The target was a DUF2283 domain-containing protein from Bacillota.

Target sequence: MFVQNLQGNIKYSYDYDHDVLYIYFGEPKVSYDDEAAPGVFIRFSEEDDVITGVVIMDYKKRDVDAVTKHIPIHINFHSINEQLH

Starting nanobody, numbered sequentially along the chain: QVQLVESGGGLVQTGDSLRLSCAASGRPLGYFVMGWFRQAPGKERELVAAINGDGSSTYYADFAKGRFTISRDNAKNMLYLRMSSLKPEDTAVYYCAAFYGEYISTDEEDYAYWGQGTQVTVSS

Computed backbone of the complex, before any changes:
Amino acid sequence: MFVQNLQGNIKYSYDYDHDVLYIYFGEPKVSYDDEAAPGVFIRFSEEDDVITGVVIMDYKKRDVDAVTKHIPIHINFHSINEQLH
Amino acid sequence: QVQLVESGGGLVQTGDSLRLSCAASGRPLGYFVMGWFRQAPGKERELVAAINGDGSSTYYADFAKGRFTISRDNAKNMLYLRMSSLKPEDTAVYYCAAFYGEYISTDEEDYAYWGQGTQVTVSS
């Protein structure tokens, strides 16, 4: 598992044991989630409904373009994938 | 969860106009691609029109071009379909649908959230 800050307040962590990618935006906030597609979750601040994170299960098995389709913000998955080994 | 409820359907005559509304609750709409689909009896459901989160991009099926206008008011959590020059072949149940995303999709399978539909009947 590692965490990397690629663009300011964007951080991510990968769970190698369970193949789950966690993406965090800004400071930690109390959040809720919605499943945007099977195994793809968007997290939102309870305070103002701004996106606070994305959780992607079975990450290494997925086509990046299929995942991107259901995420309503830009995330550079190619950069993330280059740093995962 | 987001809930979608359509309204504004009814019985109208050929040549009439009608505005459908879709009220969304539970989530701000700006993160959703939204669309209107329709299903006539005995036919497959088909995309009518779609609109991206901020309304900067729209799509219309060929039968809708020039007659129908999709729009959204994110502050009111509303999606609209203004239909003009209605024809008997526009008779269908009209559905509001949505999914999280940035870009319009014409693939029905991409739409995760659906209303229960509103009936539009156009008589001769």

All structures and binding outcomes described here were computed, not measured.

Round 1 made the replacements P28T+Y31F+G101R in the starting nanobody, the initial reference. In CDR1, Pro28 had rested against target Asp49, while Tyr31 had contacted target Phe44, Ile51 and Pro72 and hydrogen-bonded to the Ile51 backbone. In CDR3, Gly101 had grazed target Lys69 through Pro72. The variant was predicted to bind far worse and could not be placed reliably. Losing the tyrosine hydroxyl or crowding the glycine site may have contributed.

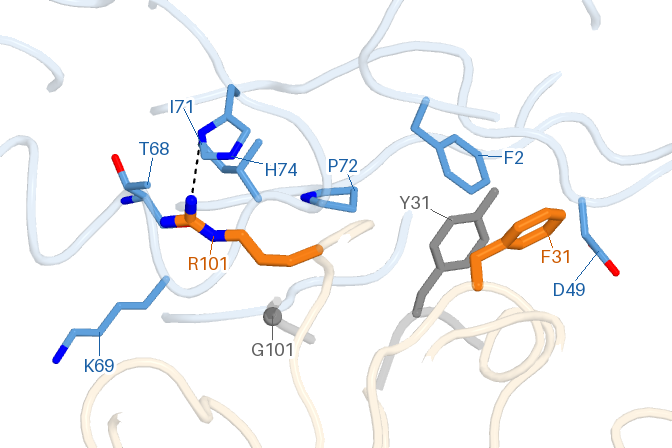
Y31F and G101R near target Asp49, Lys69 and Pro72, with old side chains gray, new ones orange and target residues blue. In every panel, a dashed line is a polar contact in that particular model; the discussion ignores those that don't recur across predictions.

Round 2 tried F99S+Y100L in CDR3. Phe99 had leaned on target His70, and Tyr100 had hydrogen-bonded to target Asp34 while covering target Ala36, Phe44 and Pro72. The pair was predicted to be very harmful. No dependable complex emerged, perhaps because too much aromatic surface was removed.

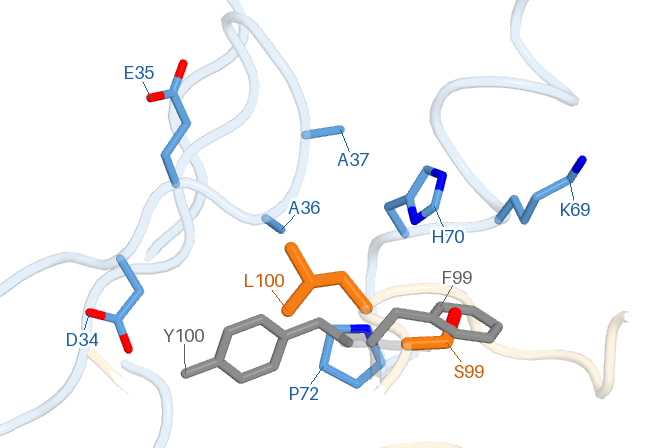
Y100L and F99S laid onto the earlier pose, near target Asp34, His70 and Pro72.

Round 3 combined G101L+E102G+D110L. Next to the lightly engaged Gly101, Glu102 had contacted target Pro72 and Ile73. Asp110, also in CDR3, had touched target His70 and formed a salt bridge with target Lys69. Predicted binding was far worse, and the pose was uncertain. Leucine cannot pair with a lysine's charge, which offered one possible explanation.

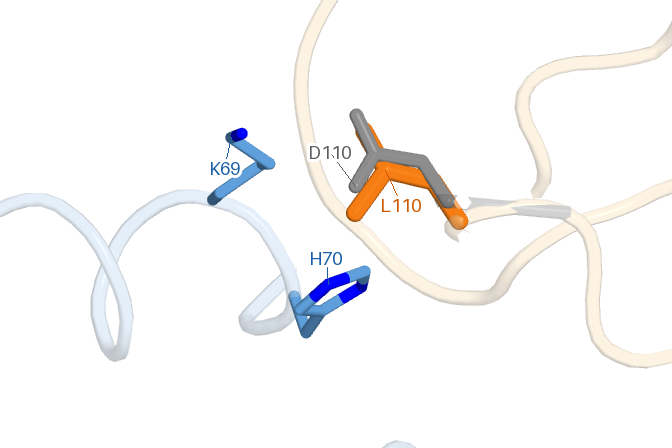
D110L laid onto the earlier pose, beside target Lys69 and His70.

Round 4 introduced R27K+Y31F+F99Y. Arg27 of CDR1 had lain against target Tyr32 and paired with target Asp34, while Tyr31 and Phe99 had met target Ile51 and His70, respectively. Though conservative, the set was predicted to be very harmful. Without a trustworthy pose, the cause remained open, but Y31F had also featured in round 1.

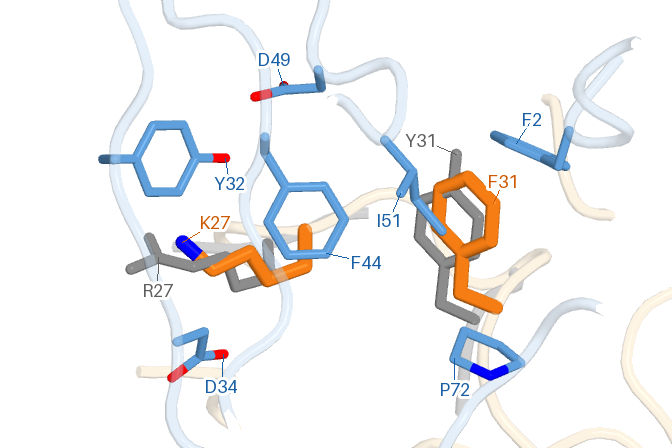
Y31F and R27K with target Tyr32, Asp34, Phe44 and Ile51.

Round 5 tested R27F+Y100H+A112F. Arg27 and Tyr100 had both engaged target Asp34, and Ala112 of CDR3 had brushed target Ala36. This design was predicted to bind far worse. It found no convincing placement, possibly because both partners of that aspartate had changed.

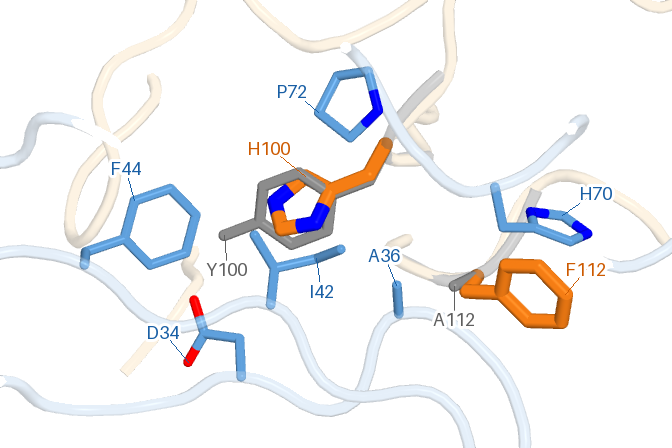
Y100H and A112F laid onto the earlier pose, near target Asp34, Ala36 and Phe44.

In round 6, F99Y+Y100R+D110Y replaced residues that had contacted target His70, Asp34 and Lys69, respectively. The predicted harm was large, and the binding geometry was unresolved. A charge on the mostly nonpolar patch beneath Tyr100 and the loss of a salt bridge were both plausible costs.

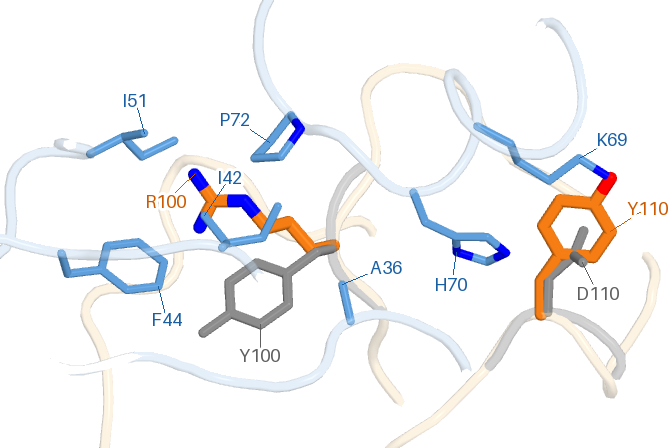
Y100R and D110Y laid onto the earlier pose, near target Phe44, Lys69 and Pro72.

Round 7 made G101A+E102Y+A112N. Gly101 had skimmed the target's Lys69 to Pro72 stretch, Glu102 had rested on target Pro72 and Ile73, and Ala112 had just reached target Ala36. The combination was predicted to be helpful and became the reference. Tyr102 kept the packing and added a backbone-to-backbone hydrogen bond with target Ile71, Asn112 bonded to the target's Ala36 backbone, and Ala101 stayed in light contact. These gains apparently outweighed a lost bond between binder Tyr113 and the backbone of target Glu35.

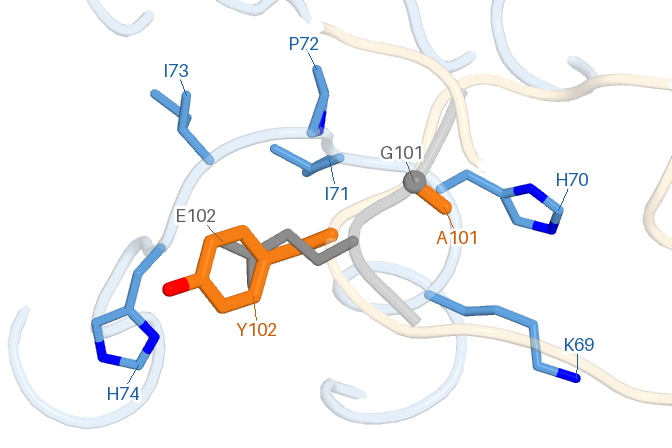
E102Y and G101A beside target Ile71, Pro72 and Ile73.

Round 8 added Y102I+Y103N+Y113K, all in CDR3. Tyr102 had held target Ile71 through Ile73, whereas Tyr103 and Tyr113 had only grazed target His74 and Glu35, respectively. The design was predicted to bind better, and all three replacements were carried forward. Ile102 lost the backbone bond but packed along target Pro72, Ile73 and His74. Lys113 formed a salt bridge with target Asp34, and Asn103 made no lasting contact. The broader packing, the new charge pair or both could have helped.

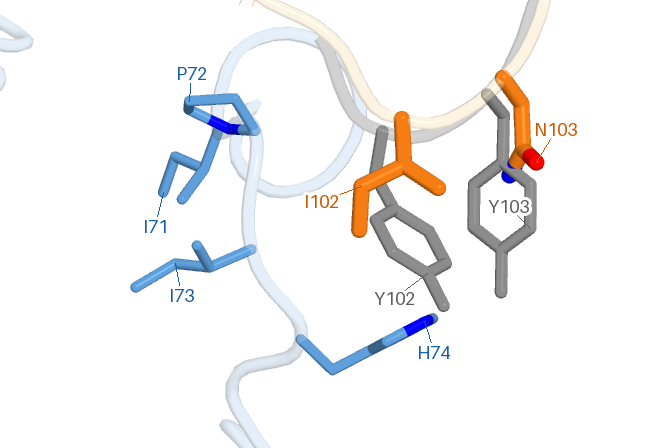
Y102I and Y103N beside target Pro72, Ile73 and His74.

Round 9 applied P28T+Y31R, where proline had touched target Asp49 and tyrosine had spanned target Phe44, Ile51 and Pro72. Binding was predicted to be far worse than for the reference. Thr28 lost steady contact and Arg31 retained only packing with target Ile51. Binder Arg27 gained a salt bridge to target Asp49, seemingly too little to make up for the missing ring and its hydrogen bond.

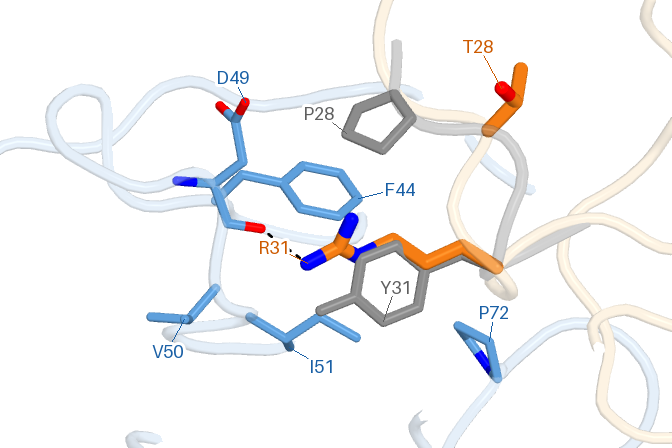
Y31R and P28T near target Phe44, Asp49 and Ile51.

Round 10 tried P28S+Y100F+N112D. Pro28 had met target Asp49, Tyr100 had bonded to target Asp34 and by now also touched target Ile42, and Asn112 had bonded to target Ala36. The set was predicted to be very harmful. Phe100 preserved most of the packing, but both hydrogen bonds vanished and Ser28 hardly reached the target. This suggested that the polar contacts mattered, and Asp112 may also have been repelled by target Glu35.

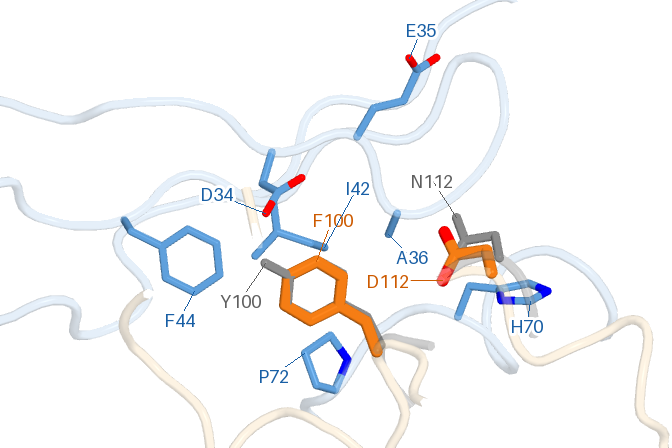
Y100F and N112D with target Asp34, Glu35 and Ala36.

In round 11, P28H+Y100S+D110Y changed the partners of target Asp49, Asp34 and Lys69, respectively. The variant was predicted to bind far worse. His28 kept its contact, while Ser100 bonded to the target's His70 backbone but packed only against target Pro72. Tyr110 offered packing without a salt bridge, and binder Phe99 loosened from target His70. The lost ring at position 100 and the lost charge pair were likely costs.

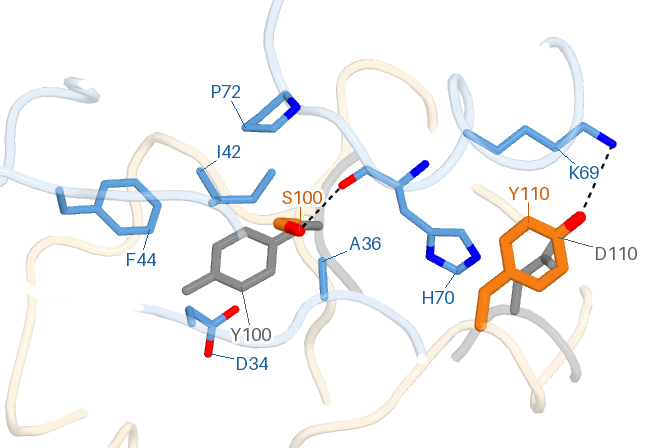
Y100S and D110Y near target Asp34, Lys69, His70 and Pro72.

Round 12 paired Y31T+D110Q, at residues that had bonded to the target's Ile51 backbone and Lys69 side chain. Together they were predicted to do great harm. Thr31 still touched target Ile51 and Pro72, but lacked the hydrogen bond and missed target Phe44. Gln110 kept only target His70, against which binder Phe99 no longer packed. Threonine was probably too short, and neutral glutamine a poor partner for lysine.

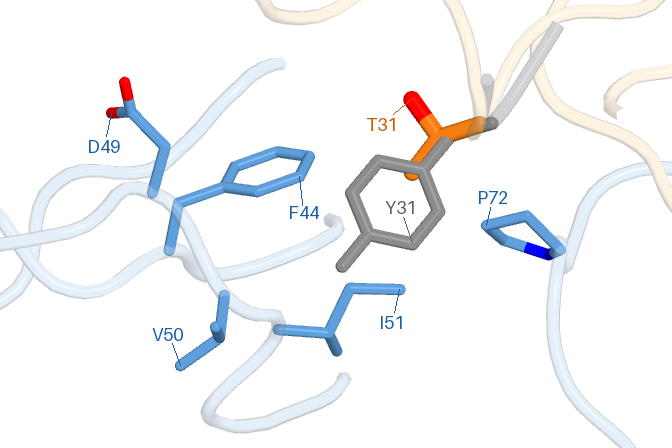
Y31T beside target Phe44, Ile51 and Pro72.

Round 13 introduced R27F+P28R+Y100F. Arg27 had contacted target Tyr32 and shared target Asp34 with Tyr100, while Pro28 had sat against target Asp49. Much worse binding was predicted, with no reliable arrangement of the complex. Neither phenylalanine side chain could hydrogen-bond to an aspartate, which may have contributed.

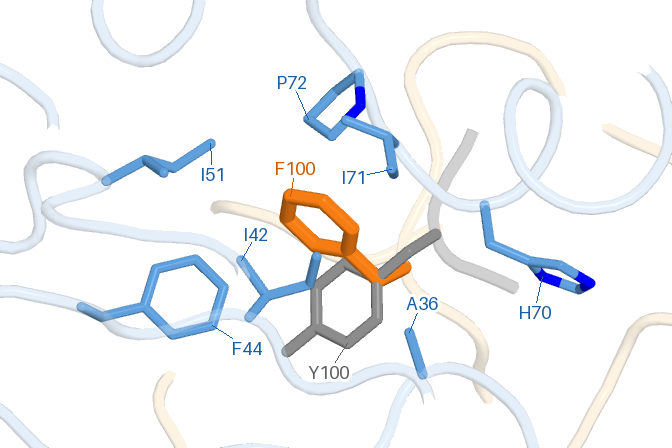
Y100F among target Ala36, Ile42, Phe44 and Pro72.

Round 14 tested R27S+Y31H+N112Y, whose old residues had made polar contacts with target Asp34, Ile51 and Ala36, respectively. These replacements were predicted to be very harmful. Ser27 lost the salt bridge, His31 kept the packing without the backbone bond, and binder Asp110 slipped from target His70. Tyr112 spread over target Glu35 through Pro38, and both it and binder Lys113 hydrogen-bonded to that glutamate. The new contacts apparently could not repay the losses.

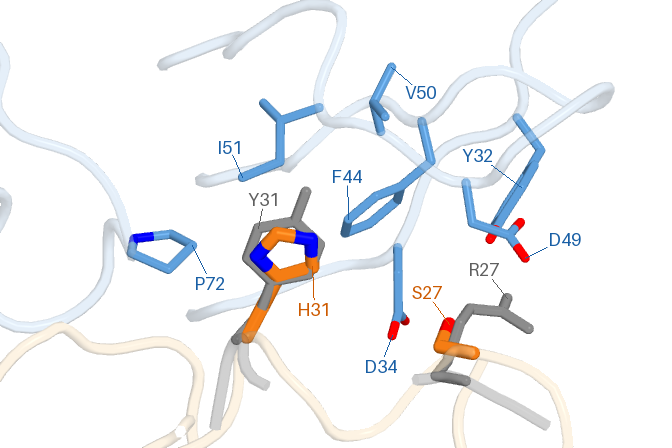
Y31H and R27S with target Tyr32, Asp34, Phe44 and Ile51.

Round 15 made P28L+L29F in CDR1. Pro28 had touched target Asp49, and Leu29 had had no persistent contact. The pair was predicted to be helpful and joined the reference. Leu28 reached target Phe44 as well as Asp49, while Phe29 remained unengaged. That aspartate also gained a salt bridge from binder Arg27 and a bond to its backbone from binder Tyr31. In exchange, binder Arg27, Tyr100 and Lys113 released target Tyr32, Ile42 and Asp34, respectively. Extra nonpolar contact and a resettled loop could explain the gain, though neither replacement was tested alone.

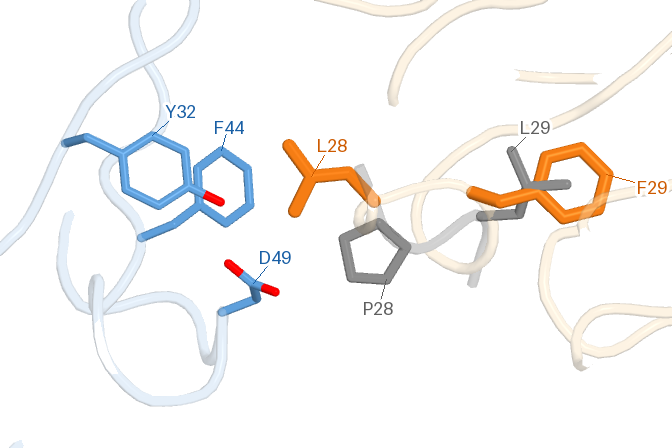
P28L and L29F near target Tyr32, Phe44 and Asp49.

Round 16 tried Y31T+F99Y+D110T. Tyr31 had bonded to the backbones of target Asp49 and Ile51, Phe99 had by now only skimmed target Lys69 and His70, and Asp110 had paired with that lysine. Predicted binding was far worse. Thr31 kept only target Pro72, Thr110 lost the salt bridge, and Tyr99 stayed peripheral. As in round 12, losses at positions 31 and 110 probably dominated, although binder Tyr100 and Lys113 regained target Ile42 and Asp34.

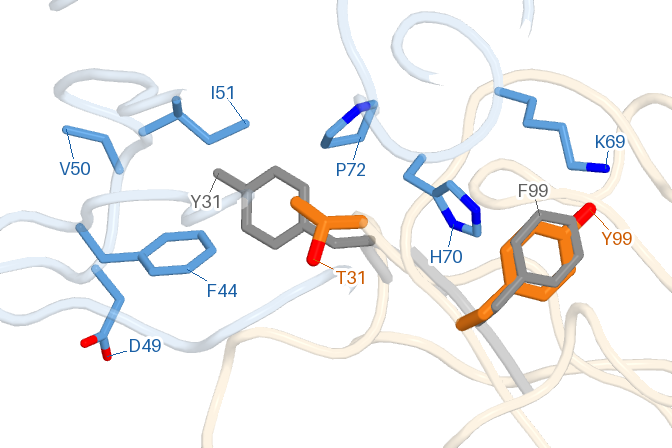
Y31T and F99Y with target Ile51, His70 and Pro72.

Round 17 combined F99M+Y100T+I102V. Phe99 had been marginal, Tyr100 had covered target Asp34, Ala36, Phe44 and Pro72, and Ile102 had lined target Pro72 through His74. The design was predicted to bind far worse. Met99 remained marginal, Thr100 still bonded to target Asp34 but missed target Phe44, and Val102 held only target Pro72. Binder Arg27, Asn112 and Lys113 gained polar contacts, so reduced packing seemed the likely cause.

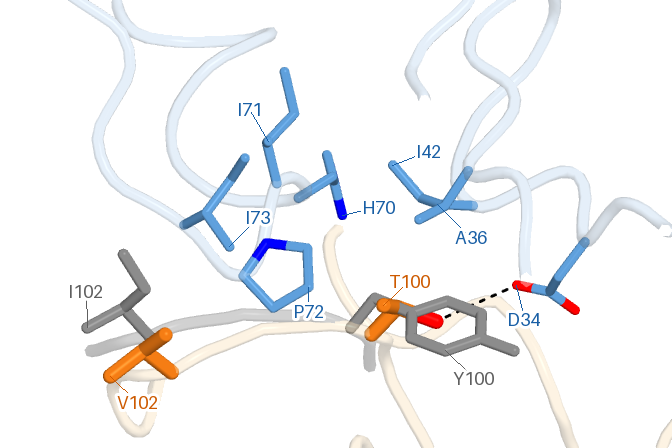
Y100T and I102V near target Asp34, Ala36, Pro72 and Ile73.

Round 18 applied F99L+N112A+K113Y. Phe99 and Lys113 had touched the target only lightly, while Asn112 had bonded to the backbone of target Ala36. The set was predicted to be harmful, though less severely than the previous one. Leu99 changed little, Ala112 lost the bond, and Tyr113 bonded to target Asp34 and the backbone of target Glu35. Losing the asparagine, or a positive charge near these acids, may have mattered, but the contacts gave no clear explanation.

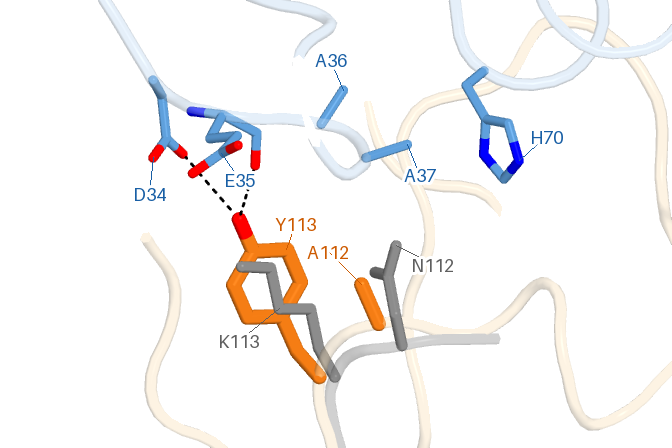
K113Y and N112A beside target Asp34, Glu35 and Ala36.

Round 19 tested Y100R+I102L. Tyr100 had stretched from target Asp34 to Phe44 and Pro72, and Ile102 had followed target Pro72 through His74. The pair was predicted to be very harmful and yielded no credible pose. As in round 6, arginine may have suited the tyrosine's largely nonpolar site poorly.

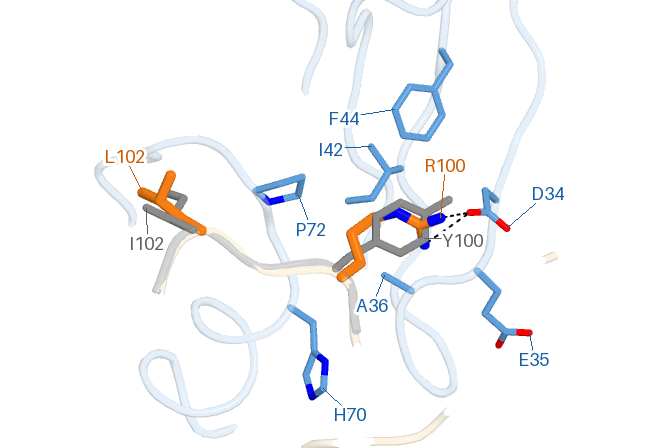
Y100R and I102L near target Asp34, Phe44 and Pro72.

The best design overall came from round 15. It carried P28L+L29F+G101A+E102I+Y103N+A112N+Y113K and was predicted to bind far better than the start, with a confidently modelled interface.

Final sequence: QVQLVESGGGLVQTGDSLRLSCAASGRLFGYFVMGWFRQAPGKERELVAAINGDGSSTYYADFAKGRFTISRDNAKNMLYLRMSSLKPEDTAVYYCAAFYAINISTDEEDYNKWGQGTQVTVSS

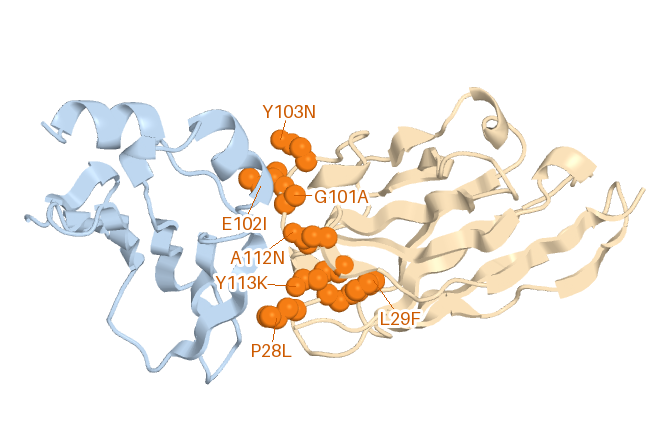
The whole final complex, with the target pale blue, the binder pale orange and side chains that differ from the start as orange spheres.

The predictions favored a binder with tyrosines at positions 31 and 100. Their rings covered target Phe44 and Pro72, with Tyr31 hydrogen-bonding to the target's Asp49 and Ile51 backbones and Tyr100 to target Asp34. Around them, the predictions favored aliphatic packing from Leu28 and Ile102, a positive Arg27 facing target Asp49, a negative Asp110 facing target Lys69, and the neutral amide of Asn112 at the target's Ala36 backbone. They disfavored combinations that replaced either tyrosine, even with phenylalanine, gave up Arg27 or Asp110, or put a bulky residue at position 101. Because replacements always came in groups, each single-position preference remained an inference.